# Side-chain swaps in a minibinder against an MpsC domain protein

The target is the Na+-translocating membrane potential-generating system MpsC domain-containing protein from Bacillota.

Target sequence: MQSSKRRLEAELSEAFIKLQRELIGRGPQETRTYIVEDMVIARFKGVLTVEEKHLVEHETGRQLVKKMRQVLREMYSTNIEEIVEKHTKCKVLSSHSDISTKMGERMEVFVLDRNLEKCLE

Starting minibinder: GYEELLAFLKQHPEVLPLLIAMYNRAMAENRARHGKKAEERKSLHVKILERAVKDMKEYVAAQ

Predicted starting complex, target first:
Amino acid sequence: MQSSKRRLEAELSEAFIKLQRELIGRGPQETRTYIVEDMVIARFKGVLTVEEKHLVEHETGRQLVKKMRQVLREMYSTNIEEIVEKHTKCKVLSSHSDISTKMGERMEVFVLDRNLEKCLE
Amino acid sequence: GYEELLAFLKQHPEVLPLLIAMYNRAMAENRARHGKKAEERKSLHVKILERAVKDMKEYVAAQ
């Protein structure tokens, strides 16, 4: 039996993948979304391209990749927060994003205006 | 945002060949996905890379 929480987590993952394809032109290898208390936490795996994987072996290349991905994320910050608000019916108070060039992973955390996990029990 | 990226690139002009490689790969993937419509269906990522390559080529040429 699938809970309301697990259903919403899956819906969010699908929406994040769609947004990334629309804005970046490719999706991640894997997306996992977790609703924990007043947070939505998303992990994106396999986010580096083949070229980026080679670039991150060099320190300047690593800095280039991190800066490019930071700029890109800043440009779609409103879009991704709106997706979270639409699906959760909560307001996003803040969001936090970082990419690991060692693991080729991106982490997103959205802080909400209420404890969504309890709301879904 | 973009201006911060451009400032970084100007401090590291030696990365221009790497930036071009990133752009070429992104456009190759875009062409594979969209075929004849690839030029009109550029993602935000492709557009940023394209702009950055153009601006850096102009910057380097002016030095």
């Amino acid at each position: 039996m699938q809970s309301s929480k697990r259903r919403l987590e899956a819906e969010l993952s699908e929406a994040f993948i769609k947004l990334q394809r629309e804005l970046i032109g490719r999706g991640p290898q894997e997306t996992r979304t977790y609703i924990v208390e007043d947070m939505v936490i998303a992990r994106f795996k396999g986010v580096l391209t083949v070229e980026e994987k080679h670039l991150v072996e060099h320190e300047t290349g690593r800095q280039l990749v991190k800066k490019m991905r930071q700029v890109l994320r800043e440009m779609y910050s409103t879009n991704i927060e709106e997706i979270v608000e639409k699906h959760t019916k909560c307001k996003v108070l803040s969001s936090h994003s970082d990419i690991s060039t060692k693991m080729g992973e991106r982490m997103e955390v959205f802080v909400l205006d209420r404890n969504l996990e309890k709301c879904l029990e | 945002g973009y201006e911060e990226l451009l400032a970084f690139l100007k401090q590291h002009p030696e990365v221009l060949p790497l930036l071009i490689a990133m752009y070429n790969r992104a456009m190759a993937e875009n062409r594979a996905r969209h075929g004849k419509k690839a030029e009109e269906r550029k993602s935000l990522h492709v557009k940023i890379l394209e702009r950055a390559v153009k601006d850096m080529k102009e910057y380097v040429a002016a030095q």

Every structure and every effect on binding described here is predicted by computation, not measured.

## The surface around the target's Val71 and Met75

The first mutant carries I48L, in the binder's third helix, where Ile48 rests against the target's Met68, Leu72 and Met75. It is expected to be a much stronger binder than the starting design and becomes the best design so far. Leu48 keeps those partners and adds Val71. Elsewhere, binder Met22 reaches target Met68, and binder Leu44 trades target Leu72 for Tyr76. Leucine is the same size as isoleucine but branches farther from the backbone, which probably suits both the helix and the shape of this hydrophobic patch.

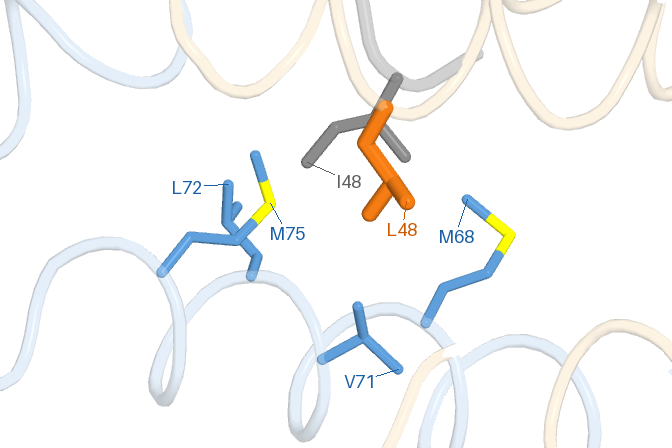
The I48L swap, with the old side chain in gray, the new one in orange, and target Met68, Val71, Leu72 and Met75 in blue. Only one of the repeated predictions is pictured each time, with dashes for its possible hydrogen bonds; the text counts only contacts that most of the models share.

With Leu48 in place, L44A shortens a leucine one turn away that touches the target's Leu23, Met75 and Tyr76. A weaker binder is expected, so Leu44 stays. Ala44 makes a backbone hydrogen bond with target Leu23 but loses the side-chain packing, and binder Leu48 parts from target Met75. A methyl group seems too small to cover this surface.

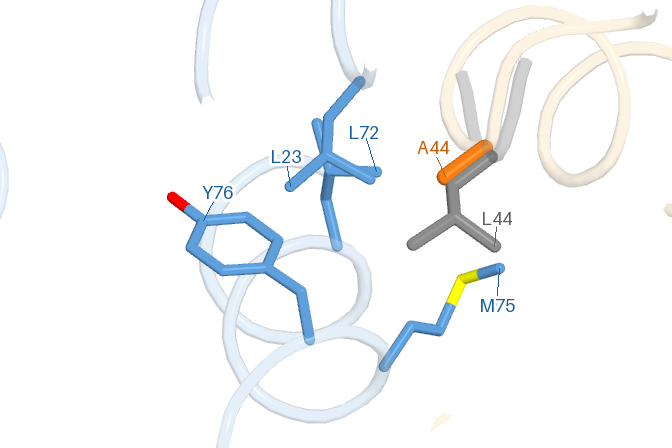
L44A beside target Leu23, Leu72, Met75 and Tyr76.

In the binder's first helix, L5K replaces a leucine lying against the target's Lys67, Met68 and Val71. This mutant is expected to bind much more weakly than the best design so far. It cannot be placed reliably on the target, so its contacts are unknown. Plausibly, lysine brings a charge onto a nonpolar surface and is also repelled by target Lys67.

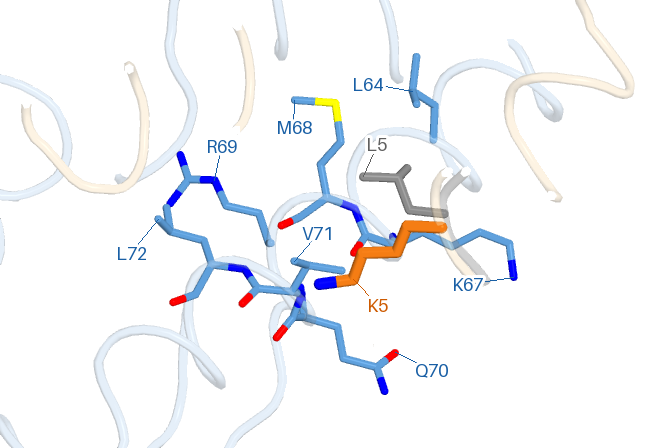
L5K laid onto the earlier design's pose, with target residues including Lys67, Met68 and Val71.

L48V takes a carbon from the binder leucine that spans the target's Met68, Val71, Leu72 and Met75. The expected result is a much weaker binder. Val48 no longer reaches target Val71. Among other shifts, binder Leu44 loses target Tyr76, and binder Glu4 sits near the like charge of target Glu74. Valine branches next to the backbone, as isoleucine does, and their shared failure to touch Val71 suggests that shape and reach matter here.

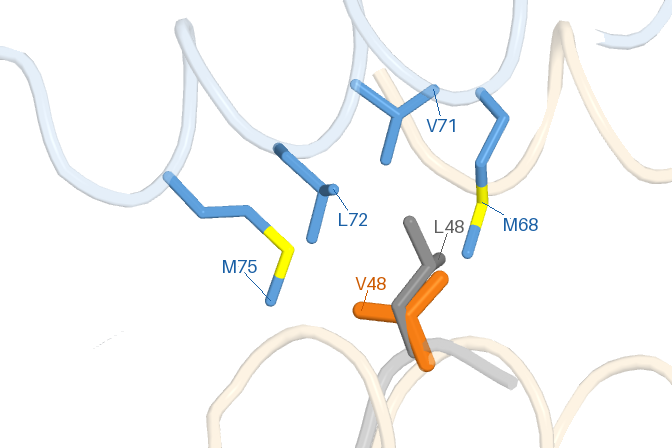
L48V against target Met68, Val71, Leu72 and Met75.

L44F puts an aromatic ring where the binder's Leu44 meets the target's Leu23, Met75 and Tyr76. Predicted binding is about the same, and leucine is retained. Phe44 touches the same residues, although binder Leu48 loses target Met75. The site apparently has room for a ring but gains nothing from the extra bulk.

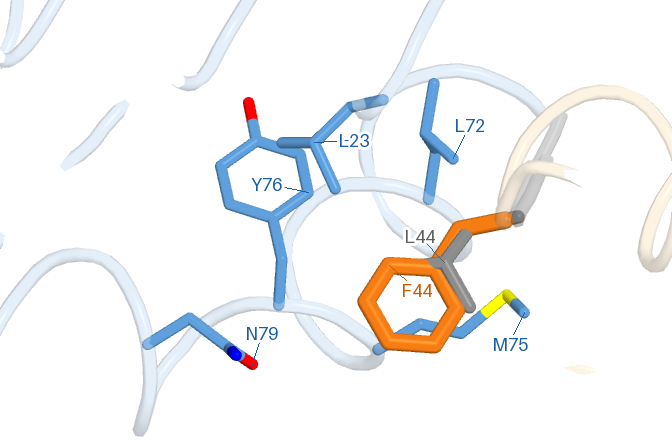
L44F among target Leu23, Leu72, Met75, Tyr76 and Asn79.

## The target's face from Leu55 to Lys67

In the binder's second helix, L18V trims a leucine that leans on the target's Leu55. The mutant is expected to be a stronger binder, and Val18 joins Leu48 in the best design so far. Valine still touches target Leu55, and the only other change is that binder Leu48 loses target Met75. These contacts do not explain the gain.

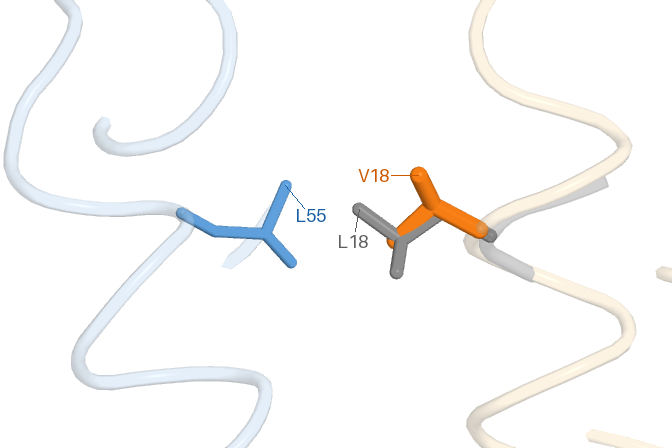
L18V next to target Leu55.

F8I removes a ring from the binder's first helix, where Phe8 lies across the target's Thr60, Gln63, Leu64 and Lys67. Binding is expected to weaken. Ile8 keeps Gln63 and Lys67 but gives up Thr60 and Leu64, while binder Glu4 forms a salt bridge with target Lys67. The broad ring probably covers this stretch in a way that a compact, branched side chain cannot.

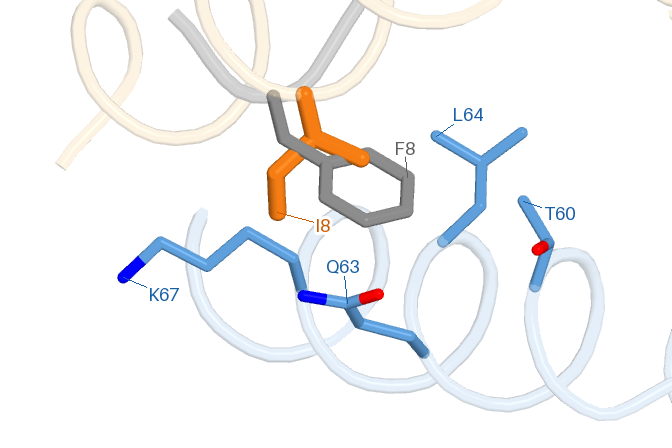
F8I facing target Thr60, Gln63, Leu64 and Lys67.

F8H exchanges the same phenylalanine, with the same target partners, for a smaller and more polar ring. This too is expected to be a weaker binder, so Phe8 remains. His8 touches only target Leu64. New contacts from binder Glu4, Val15 and Arg25, to target Lys67, Leu64 and Val50 respectively, do not appear to compensate. Together, the two swaps suggest that position 8 needs both breadth and nonpolar character.

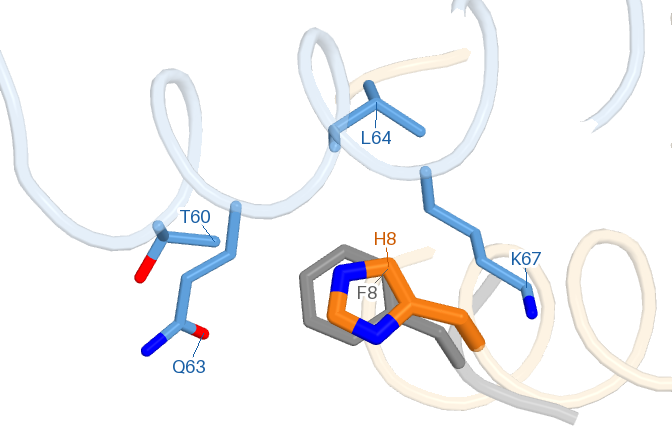
F8H with target Thr60, Gln63, Leu64 and Lys67.

## Along the target helix bearing Met68

L49H changes a leucine in the binder's third helix that only grazes the target's Met68. Little change in binding is expected, and the swap is not carried forward. His49 settles against Met68, as does binder Leu19, and binder Glu29 forms a salt bridge with target Arg26. Packing on target Ile24 passes from binder Ser43 to Leu44. Added contacts, then, need not mean stronger predicted binding.

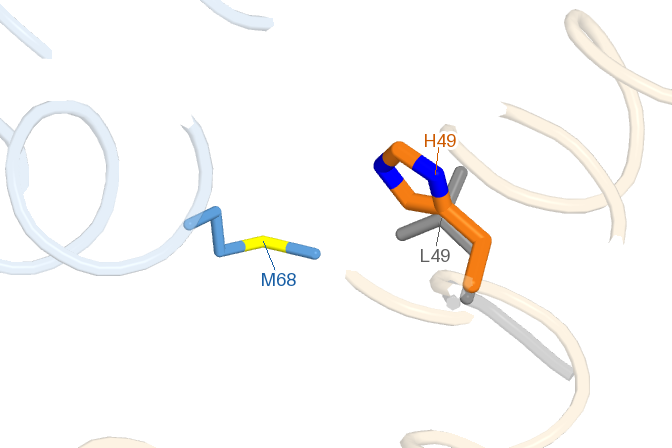
L49H beside target Met68.

L44D introduces an acid where the binder's Leu44 contacts the target's Leu23, Met75 and Tyr76 and shares a backbone hydrogen bond with Leu23. The mutant is expected to be a much weaker binder, and no dependable bound arrangement emerges. Alanine at this position mainly removes packing. Aspartate probably adds a further cost, because its charge must shed water to lie against a largely nonpolar surface.

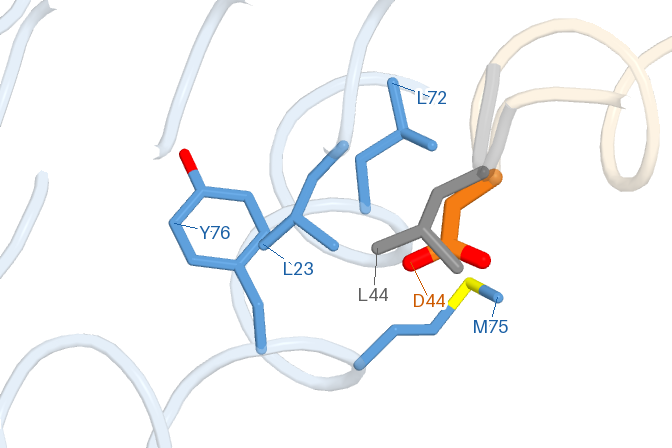
L44D with target Leu23, Leu72, Met75 and Tyr76.

The binder's Leu48 now touches the target's Met68, Val71 and Leu72, and L48Q replaces it with an amide of similar size. Much weaker binding is expected. Gln48 stays against Met68 and Leu72 and hydrogen-bonds to the Met68 backbone, but it loses Val71. Among other changes, binder Ser43 loses its hydrogen bond to target Ile24. The bond that glutamine makes probably cannot repay the cost of burying a polar group among hydrophobic side chains.

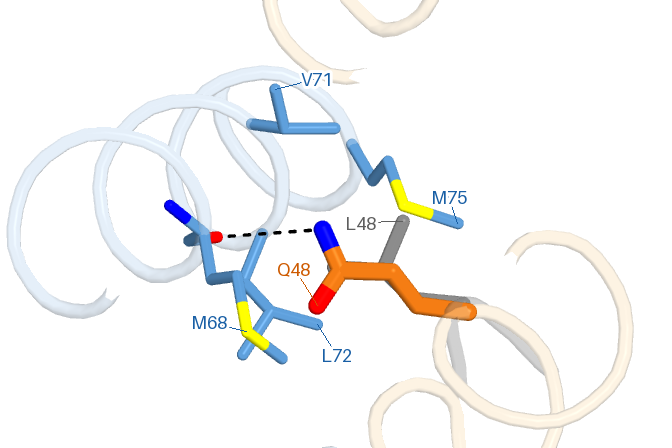
L48Q amid target Met68, Val71, Leu72 and Met75.

L5Q places an uncharged polar side chain where the binder's Leu5 meets the target's Lys67, Met68 and Val71. This mutant is also expected to be a much weaker binder, and Leu5 is kept. As with lysine, its position on the target is too uncertain to assign contacts. Charge repulsion cannot account for both results, so the likelier common cause is the loss of leucine's hydrophobic packing.

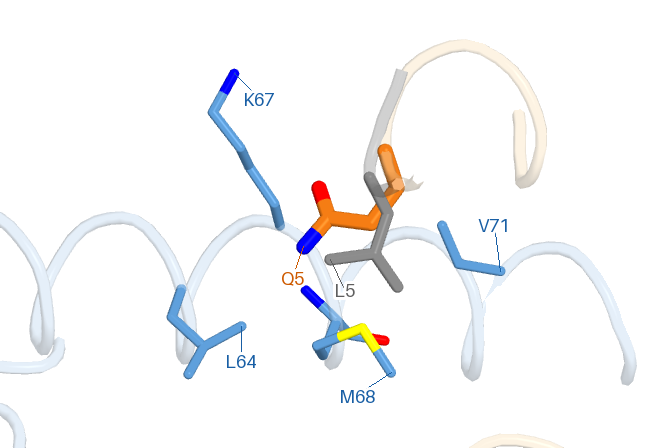
L5Q near target Leu64, Lys67, Met68 and Val71.

## The target backbone at Leu23 and Ile24

S43N alters the loop before the binder's third helix, where Ser43 touches the target's Ile24 and hydrogen-bonds to its backbone. The mutant is expected to bind about as well as the best design so far, which keeps its serine. Asn43 preserves both interactions, and binder Leu49 comes against target Met68. Either small polar residue seems able to do this job.

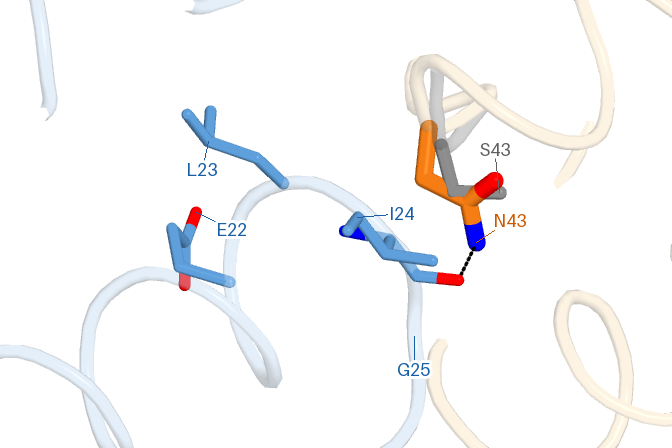
S43N alongside target Glu22, Leu23, Ile24 and Gly25.

S43I replaces that serine, with its packing and hydrogen bond to target Ile24, by a branched hydrocarbon. Here the expectation is a much weaker binder. Ile43 still touches Ile24, and binder Leu48 and Leu49 pick up target Met75 and Met68 respectively, but the hydrogen bond is gone. The contrast with asparagine suggests that the target backbone needs a polar partner here, though isoleucine's shape may also strain the loop.

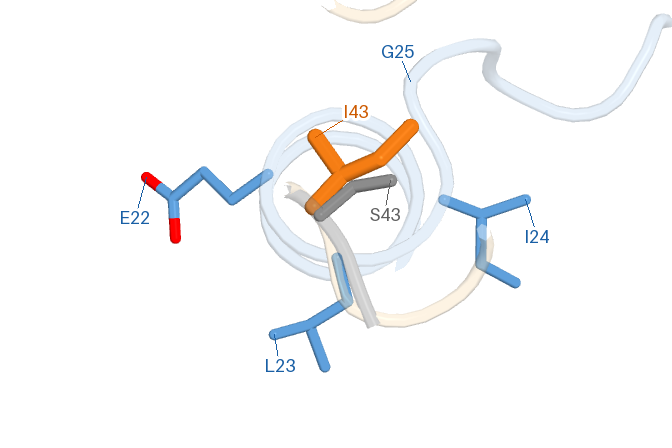
S43I by target Glu22, Leu23, Ile24 and Gly25.

L44M gives the binder a longer, unbranched side chain in place of the leucine that contacts target Leu23, Met75 and Tyr76. It is expected to be a weaker binder and is set aside. Met44 retains all these partners and the backbone hydrogen bond to Leu23, so the contacts offer no explanation. One possibility is that flexible methionine costs more to hold still than leucine or phenylalanine.

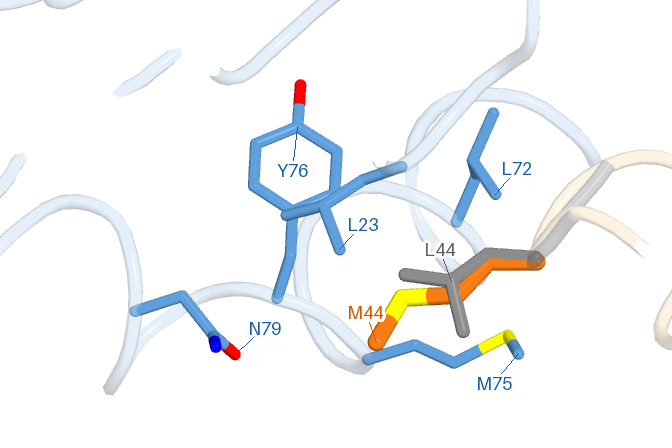
L44M among target Leu23, Leu72, Met75, Tyr76 and Asn79.

H45W enlarges the neighboring binder residue, a histidine in only glancing contact with the target's Ile24, Thr49 and Leu72. A stronger binder is expected, and this mutant becomes the best design so far. Trp45 lies against target Arg26, Thr49, Glu52 and Leu72, and its backbone hydrogen-bonds to that of Ile24. Nearby, binder Glu29 forms a salt bridge with target Arg26, and binder Met22 moves from target Leu55 to Glu52. The large indole ring probably fills space that histidine leaves open.

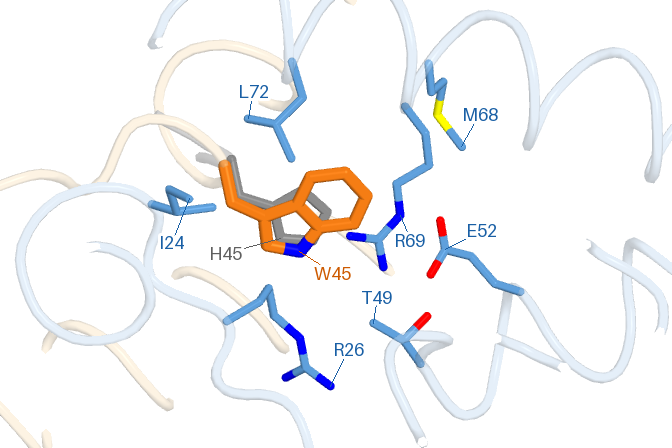
H45W with target residues including Ile24, Arg26, Thr49, Glu52 and Leu72.

## Across the target from Leu72 to Glu51

With Trp45 present, the binder's Leu48 touches the target's Val71, Leu72 and Met75, and L48F puts a ring in its place. The mutant is expected to be a weaker binder, so Leu48 stays. Phe48 keeps those contacts and adds target Met68. However, binder Ser43 and Trp45 both lose their hydrogen bonds to target Ile24, and Trp45 leaves target Arg26. The ring may be too bulky to fit without disturbing its neighbors.

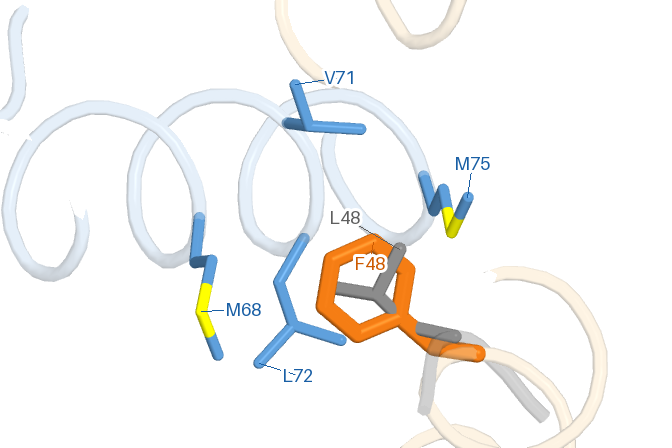
L48F against target Met68, Val71, Leu72 and Met75.

M22R adds a positive charge to the binder's second helix, where Met22 contacts the target's Glu51, Glu52 and Met68. Expected binding is essentially unchanged, and Met22 is kept. Arg22 touches target Thr49 and Glu51 without forming a salt bridge, and it lies near the positive charge of target Arg26. Any attraction to the glutamates may be offset by that repulsion.

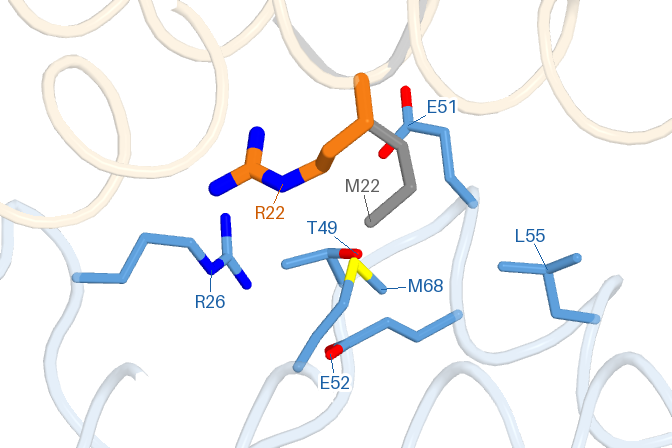
M22R near target Arg26, Thr49, Glu51, Glu52, Leu55 and Met68.

## The whole interface

The best design overall carries L18V, H45W and I48L, and it is expected to be a much stronger binder than the starting design.

Final sequence: GYEELLAFLKQHPEVLPVLIAMYNRAMAENRARHGKKAEERKSLWVKLLERAVKDMKEYVAAQ

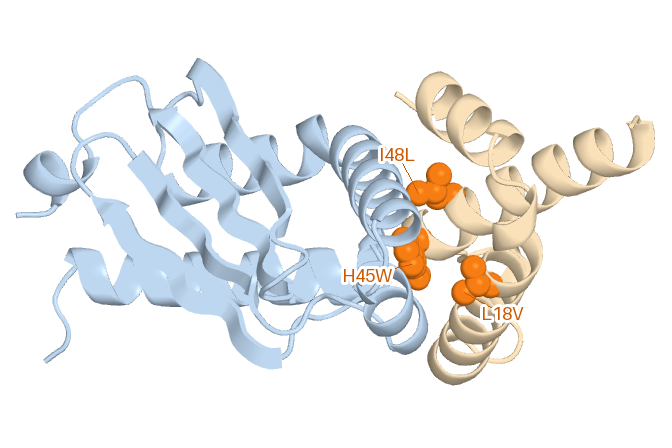
The final complex, with the target in pale blue, the binder in pale orange and the side chains that differ from the start as orange spheres.

The predictions favor a binder that covers the target's hydrophobic surface at Met68, Val71, Leu72 and Met75 with nonpolar side chains of matching shape. At binder position 48, leucine ranks above phenylalanine and far above isoleucine, valine and glutamine. Position 5 also favors leucine over the polar residues tried. Position 44 accepts leucine or phenylalanine and does less well with methionine or alanine.

Around that core, the predictions favor broad rings: phenylalanine at binder position 8, over target Thr60 and Leu64, and tryptophan at 45, reaching target Arg26 and Glu52. Binder position 43 suits a small polar residue, serine or asparagine, that can hydrogen-bond to the backbone of target Ile24. Valine is preferred to leucine at 18 for unclear reasons, while 22 and 49 each tolerate the swap tried. The final model also has salt bridges from binder Arg25 to target Glu51 and from binder Glu29 to target Arg26, although no mutant tests them directly.

The swaps to avoid most are those with the largest predicted losses: lysine or glutamine at binder position 5, aspartate at 44, a polar or beta-branched residue at 48, and isoleucine at 43.